Q: The target is the bacterial nucleoid-associated protein H0U94_06550.

Target sequence: MNIQQMMKQAQQMQERMQKQMADMRVEATSGGGMITVVIDGSKQVHSLTIDPEAVSKDDVEMLQDLILAALNDAHRKVDEAMSKQMQGMMGGMKIPGLS

Starting nanobody: QWQLVESGGGLVQAGGSLRLSCTASGFTVSDVIMGWYRQTAGNEREWVAFIYPDGDTLYADSVKGRFTISRDNAKNTVYLQMNSLKPEDTAVYYCAAFSFDDGKSSWGQGTPVTVSS

A: Every structure and outcome here is computed rather than measured, so each is at best a plausible estimate.

Q: Numbering sequentially along each chain, the first trial is P53S in the nanobody's CDR2. What happens?

A: Predicted affinity increases, making this the current lead. Pro53 rests against the target's Gln20, whereas serine hydrogen-bonds to it. The binder's neighboring Asp54 also gains a hydrogen bond to Gln20, so better polar pairing probably explains the gain.

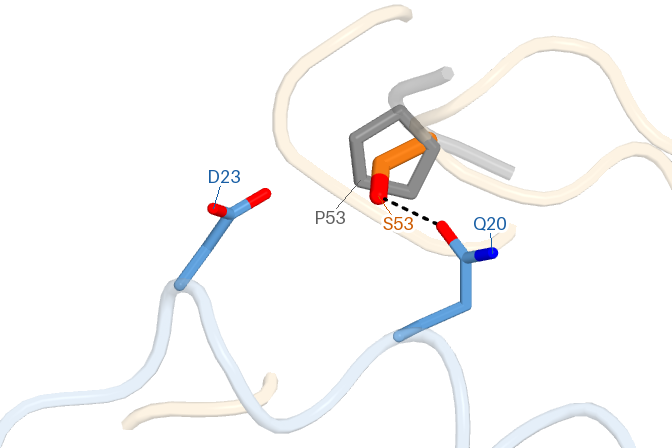
P53S beside target Gln20 and Asp23, with the old side chain gray, the new one orange and target residues blue. Throughout, dashed lines are the polar contacts of just the one model drawn; the text counts only contacts that most of the models share.

Q: What about D54Q, next door?

A: It comes out behind in the prediction. Asp54 forms a salt bridge with target Arg16 as well as bonding to Gln20. Losing the negative charge may be the cost, but the variant has no reliable placement to confirm it.

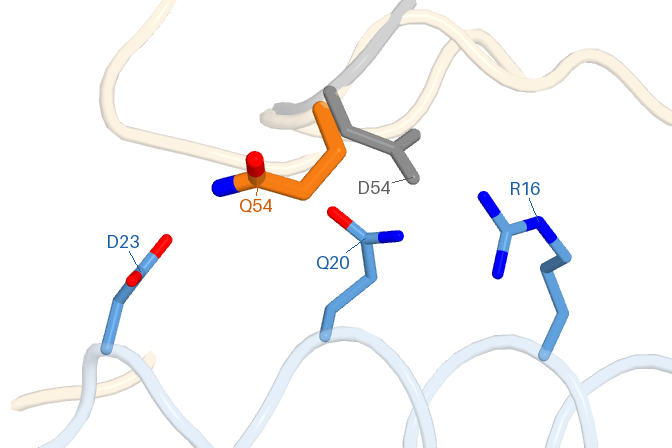
D54Q laid onto the earlier design's pose, with target Arg16, Gln20 and Asp23.

Q: How does I33T in CDR1 fare?

A: The calculation disfavors it. Ile33 lies against target Met17 and Met89, which a smaller, more polar threonine presumably suits less well. Where this variant sits is uncertain, so its contacts are unknown.

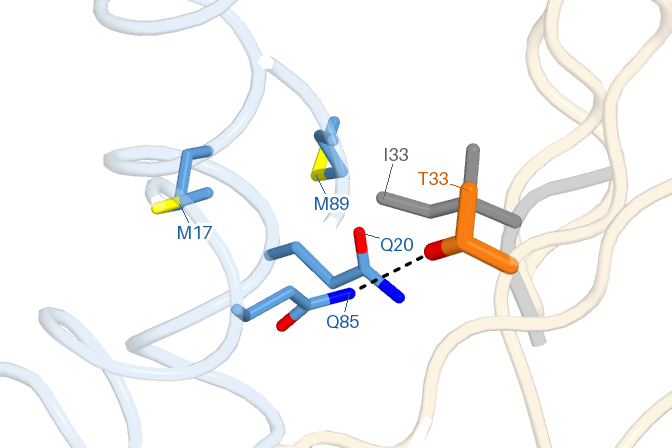
I33T with target Met17, Gln20, Gln85 and Met89.

Q: And D101R in CDR3?

A: Computed binding goes up sharply, and the mutation is kept. Asp101 has no stable partner, while arginine reaches the target's Asp23. A positive charge probably suits that acidic neighbor much better than a negative one. The binder's Phe100 also gains contact with target Met82 and Met89, while target Gln20 trades the binder's Tyr52 and Asp54 for Ile33.

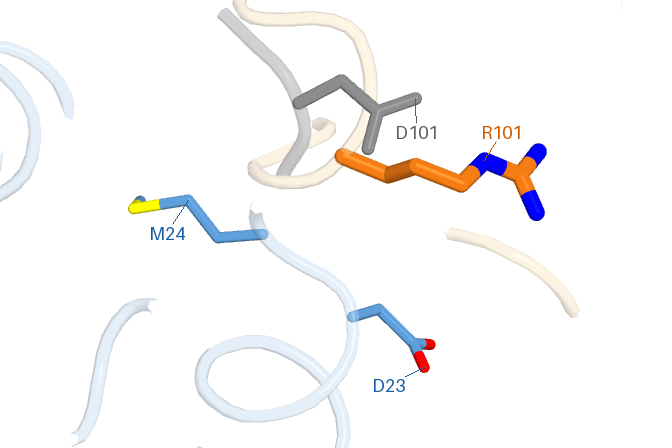
D101R near target Asp23 and Met24, with the old binder laid onto the new pose.

Q: What does F50V do in CDR2?

A: The modelled interface deteriorates badly. Phe50 spans target Met13 and Met89, but valine only grazes Met13. Flexible methionine side chains settle well against aromatic rings, and valine seems too short to fill this space.

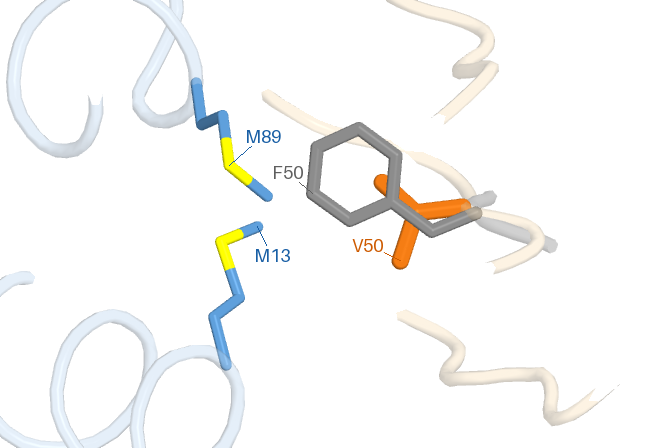
F50V with target Met13 and Met89.

Q: What comes of G103V in CDR3?

A: It is favored by the calculation and joins P53S and D101R in the current lead. Glycine hardly reaches target Gln85, whereas valine nestles against both Ala81 and Gln85. These lie about a helical turn apart, and the added side chain likely covers surface that was left exposed.

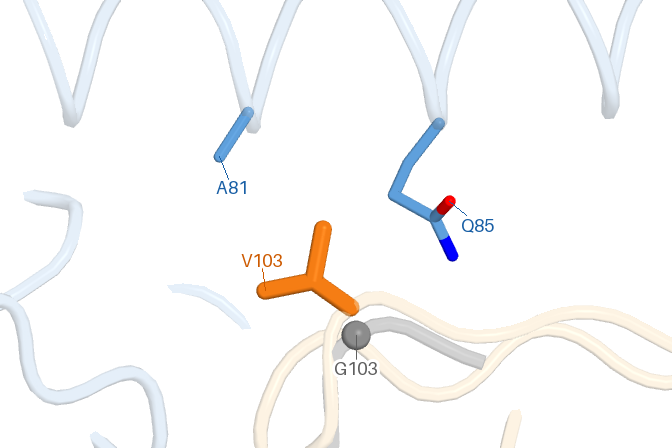
G103V with target Ala81 and Gln85.

Q: And F100H, in the same loop?

A: Predicted affinity decreases steeply. Phe100 sits among target Met17, Gln20, Met24, Met82, Gln85 and Met89, and histidine retains only Met24. Its smaller, polar ring appears poorly matched to this methionine-rich pocket, and new polar contacts from CDR2 do not compensate.

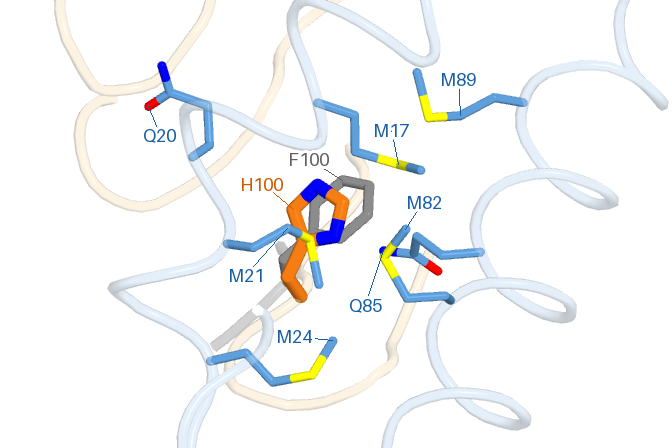
F100H among target Met17, Gln20, Met24, Met82, Gln85 and Met89.

Q: Back in CDR1, how does I33Y compare?

A: It falls far behind the current lead in the prediction. Ile33 now touches target Gln20 and Met89. Tyrosine keeps both and hydrogen-bonds to the backbone of Arg16 and Met17, but the binder's Trp47 and Leu58 lose contact with target Gln9 and Gln12, respectively. The bulky ring may shift the helix out of its fit.

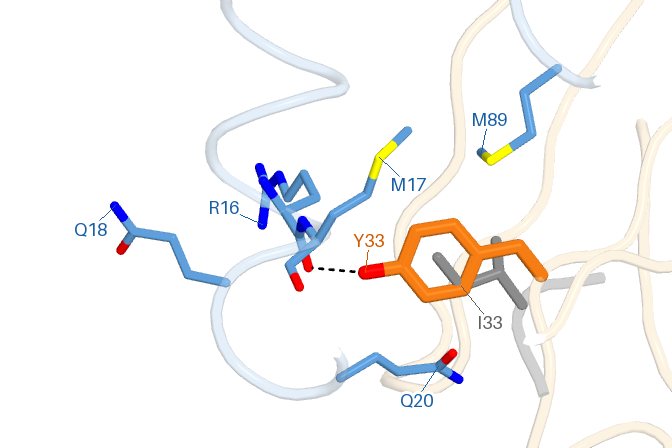
I33Y with target Arg16, Met17, Gln20 and Met89.

Q: What is the result for Y52W in CDR2?

A: Computed binding goes down a long way. Tyr52 leans on target Arg16 and hydrogen-bonds to the backbone of Met13. Tryptophan reaches further, to Gln20 and Met89, but lacks that bond, and the binder's Ser53 loses its bond to Gln20. The extra surface apparently cannot replace well-placed polar contacts.

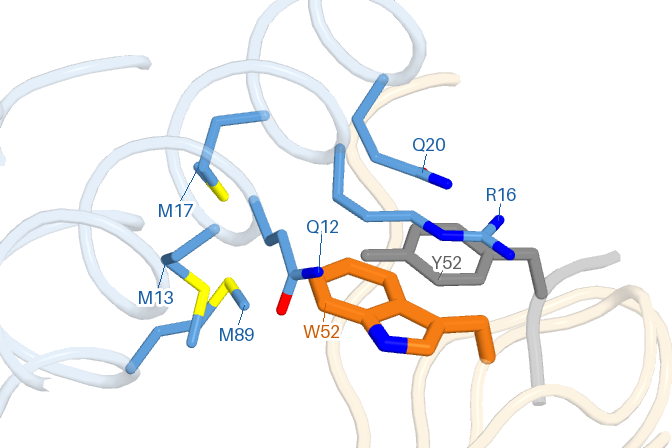
Y52W with target Met13, Arg16, Gln20 and Met89.

Q: And Y52D at the same position?

A: This is also strongly disfavored by the calculation. Despite its opposite charge, aspartate only brushes target Arg16, and the binder's Asp56 loses its salt bridge to that residue. Both replacements give up the bond to the Met13 backbone, suggesting that tyrosine's particular combination of ring and hydroxyl matters.

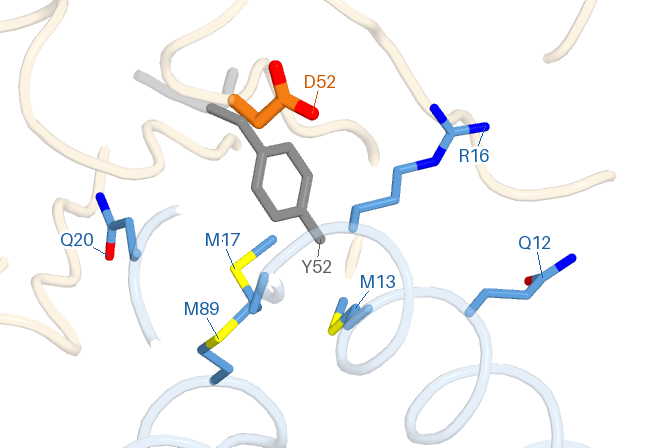
Y52D with target Met13, Arg16, Gln20 and Met89.

Q: How does the S99T trial in CDR3 turn out?

A: Predicted affinity decreases greatly. Serine and threonine both hydrogen-bond to target Gln85 through their backbone, and the binder's Tyr52 gains contact with target Gln20. The contacts do not explain the drop.

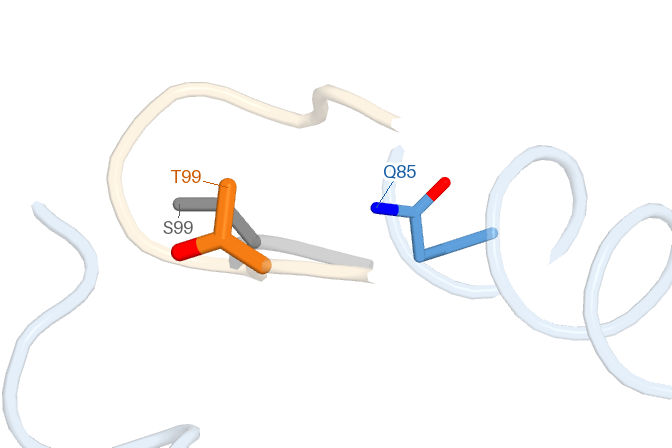
S99T beside target Gln85.

Q: What about K104R, further along that loop?

A: Computed binding is essentially unchanged, so the current lead keeps Lys104. Either residue bonds to target Gln85 through its backbone, which may be why swapping one positive side chain for another matters little.

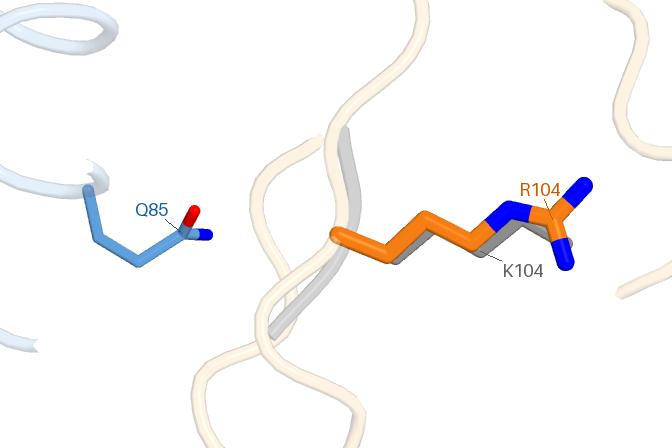
K104R beside target Gln85.

Q: What happens with F100T?

A: The modelled interface deteriorates severely. Threonine touches target Met17 and Gln20 and bonds to the latter's backbone, but gives up Met24, Met82, Gln85 and Met89. The binder's Val103 and Lys104 also let go of Gln85. As with histidine, the pocket seems to miss a large nonpolar ring.

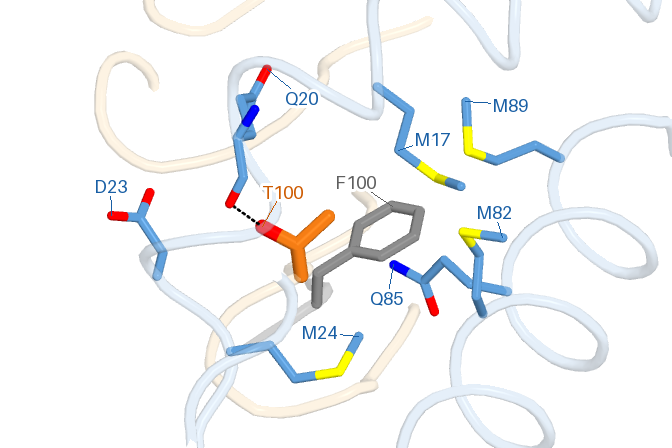
F100T among target Met17, Gln20, Met24, Met82, Gln85 and Met89.

Q: And T57Q in CDR2?

A: It comes out about level in the prediction, and Thr57 stays. Both residues merely skim target Arg16, so this position probably contributes little.

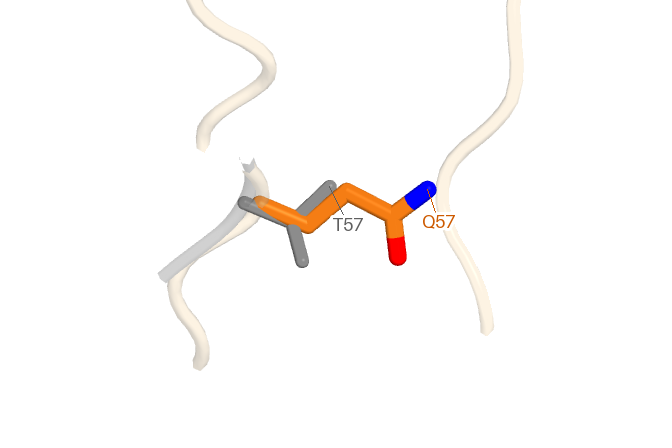
T57Q, with no target residue close enough to be drawn.

Q: How does F98Y in CDR3 do?

A: Computed binding goes down markedly. Tyrosine preserves phenylalanine's contacts with target Gly88 and Met89 and adds a hydrogen bond to the Gly88 backbone. However, the binder's Tyr37 shifts its packing from target Met89 and Gly91 to Gly92, and binder Tyr52 loses its bond to Met13. Accommodating the hydroxyl may disturb the wider fit.

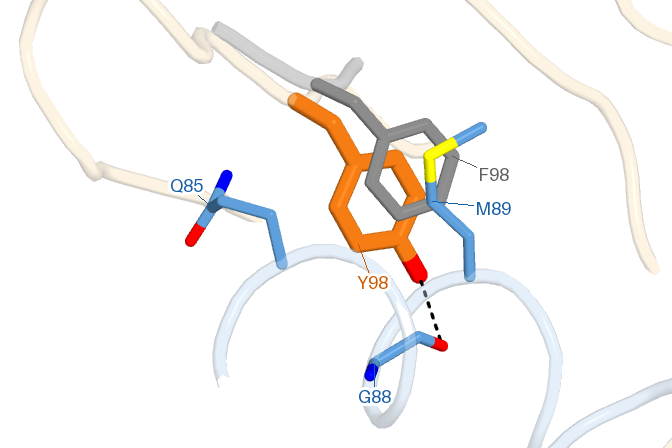
F98Y with target Gln85, Gly88 and Met89.

Q: What does the same mutation do in CDR2, as F50Y?

A: It comes out far behind in the prediction. The ring still meets target Met13 and Met89, and now bonds to the Met89 backbone. Yet the binder's Trp47 loses target Met13 while gaining Gly92 and Met93, and Tyr52 again loses its hydrogen bond. Together with F50V, this suggests a site suited to a ring with no polar tip.

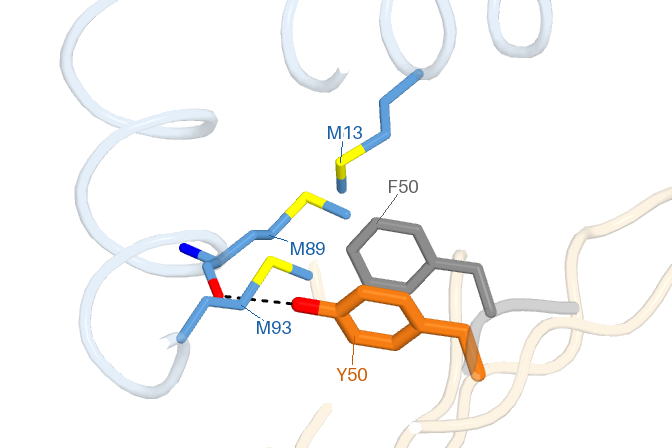
F50Y with target Met13, Met89 and Met93.

Q: Which design is best overall?

A: The one carrying P53S, D101R and G103V, whose predicted affinity is far above that of the start.

Its sequence: QWQLVESGGGLVQAGGSLRLSCTASGFTVSDVIMGWYRQTAGNEREWVAFIYSDGDTLYADSVKGRFTISRDNAKNTVYLQMNSLKPEDTAVYYCAAFSFRDVKSSWGQGTPVTVSS

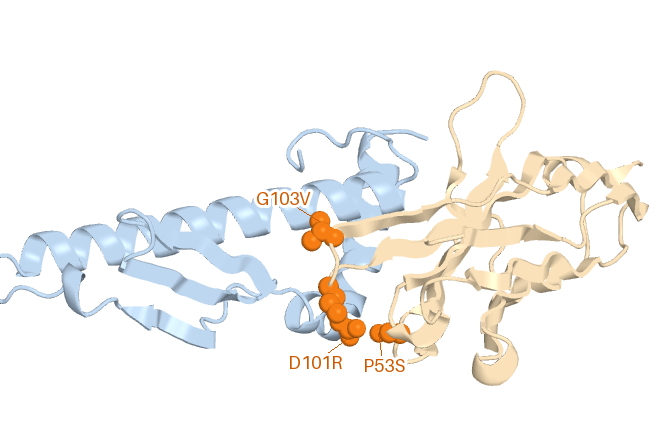
The whole final complex, with the target pale blue, the binder pale orange and side chains that differ from the start as orange spheres.

Q: What does this target want from a binder?

A: The predictions favor nonpolar side chains against its methionine-rich helices: Phe100 in the pocket lined by Met17, Met24, Met82 and Met89, Phe50 across Met13 and Met89, and Phe98 and the medium-sized Ile33 against Met89. The binder's Tyr37, Trp47 and Leu58 extend that surface.

Around this core, they favor specific partners: Tyr52 bonding to the target's Met13 backbone, Ser53 to Gln20, and salt bridges from Asp56 to target Arg16 and from Arg101 to target Asp23. Aspartate is preferred to glutamine at binder position 54, and serine to threonine at 99, while Val103 covers target Ala81 and Gln85. Binder positions 57 and 104 tolerate the mutations tried.

The predictions disfavor shrinking the core side chains, making them more polar, or adding bulk at 33 and 52. Even a new hydrogen bond tends to be a poor trade when the surrounding contacts are lost with it.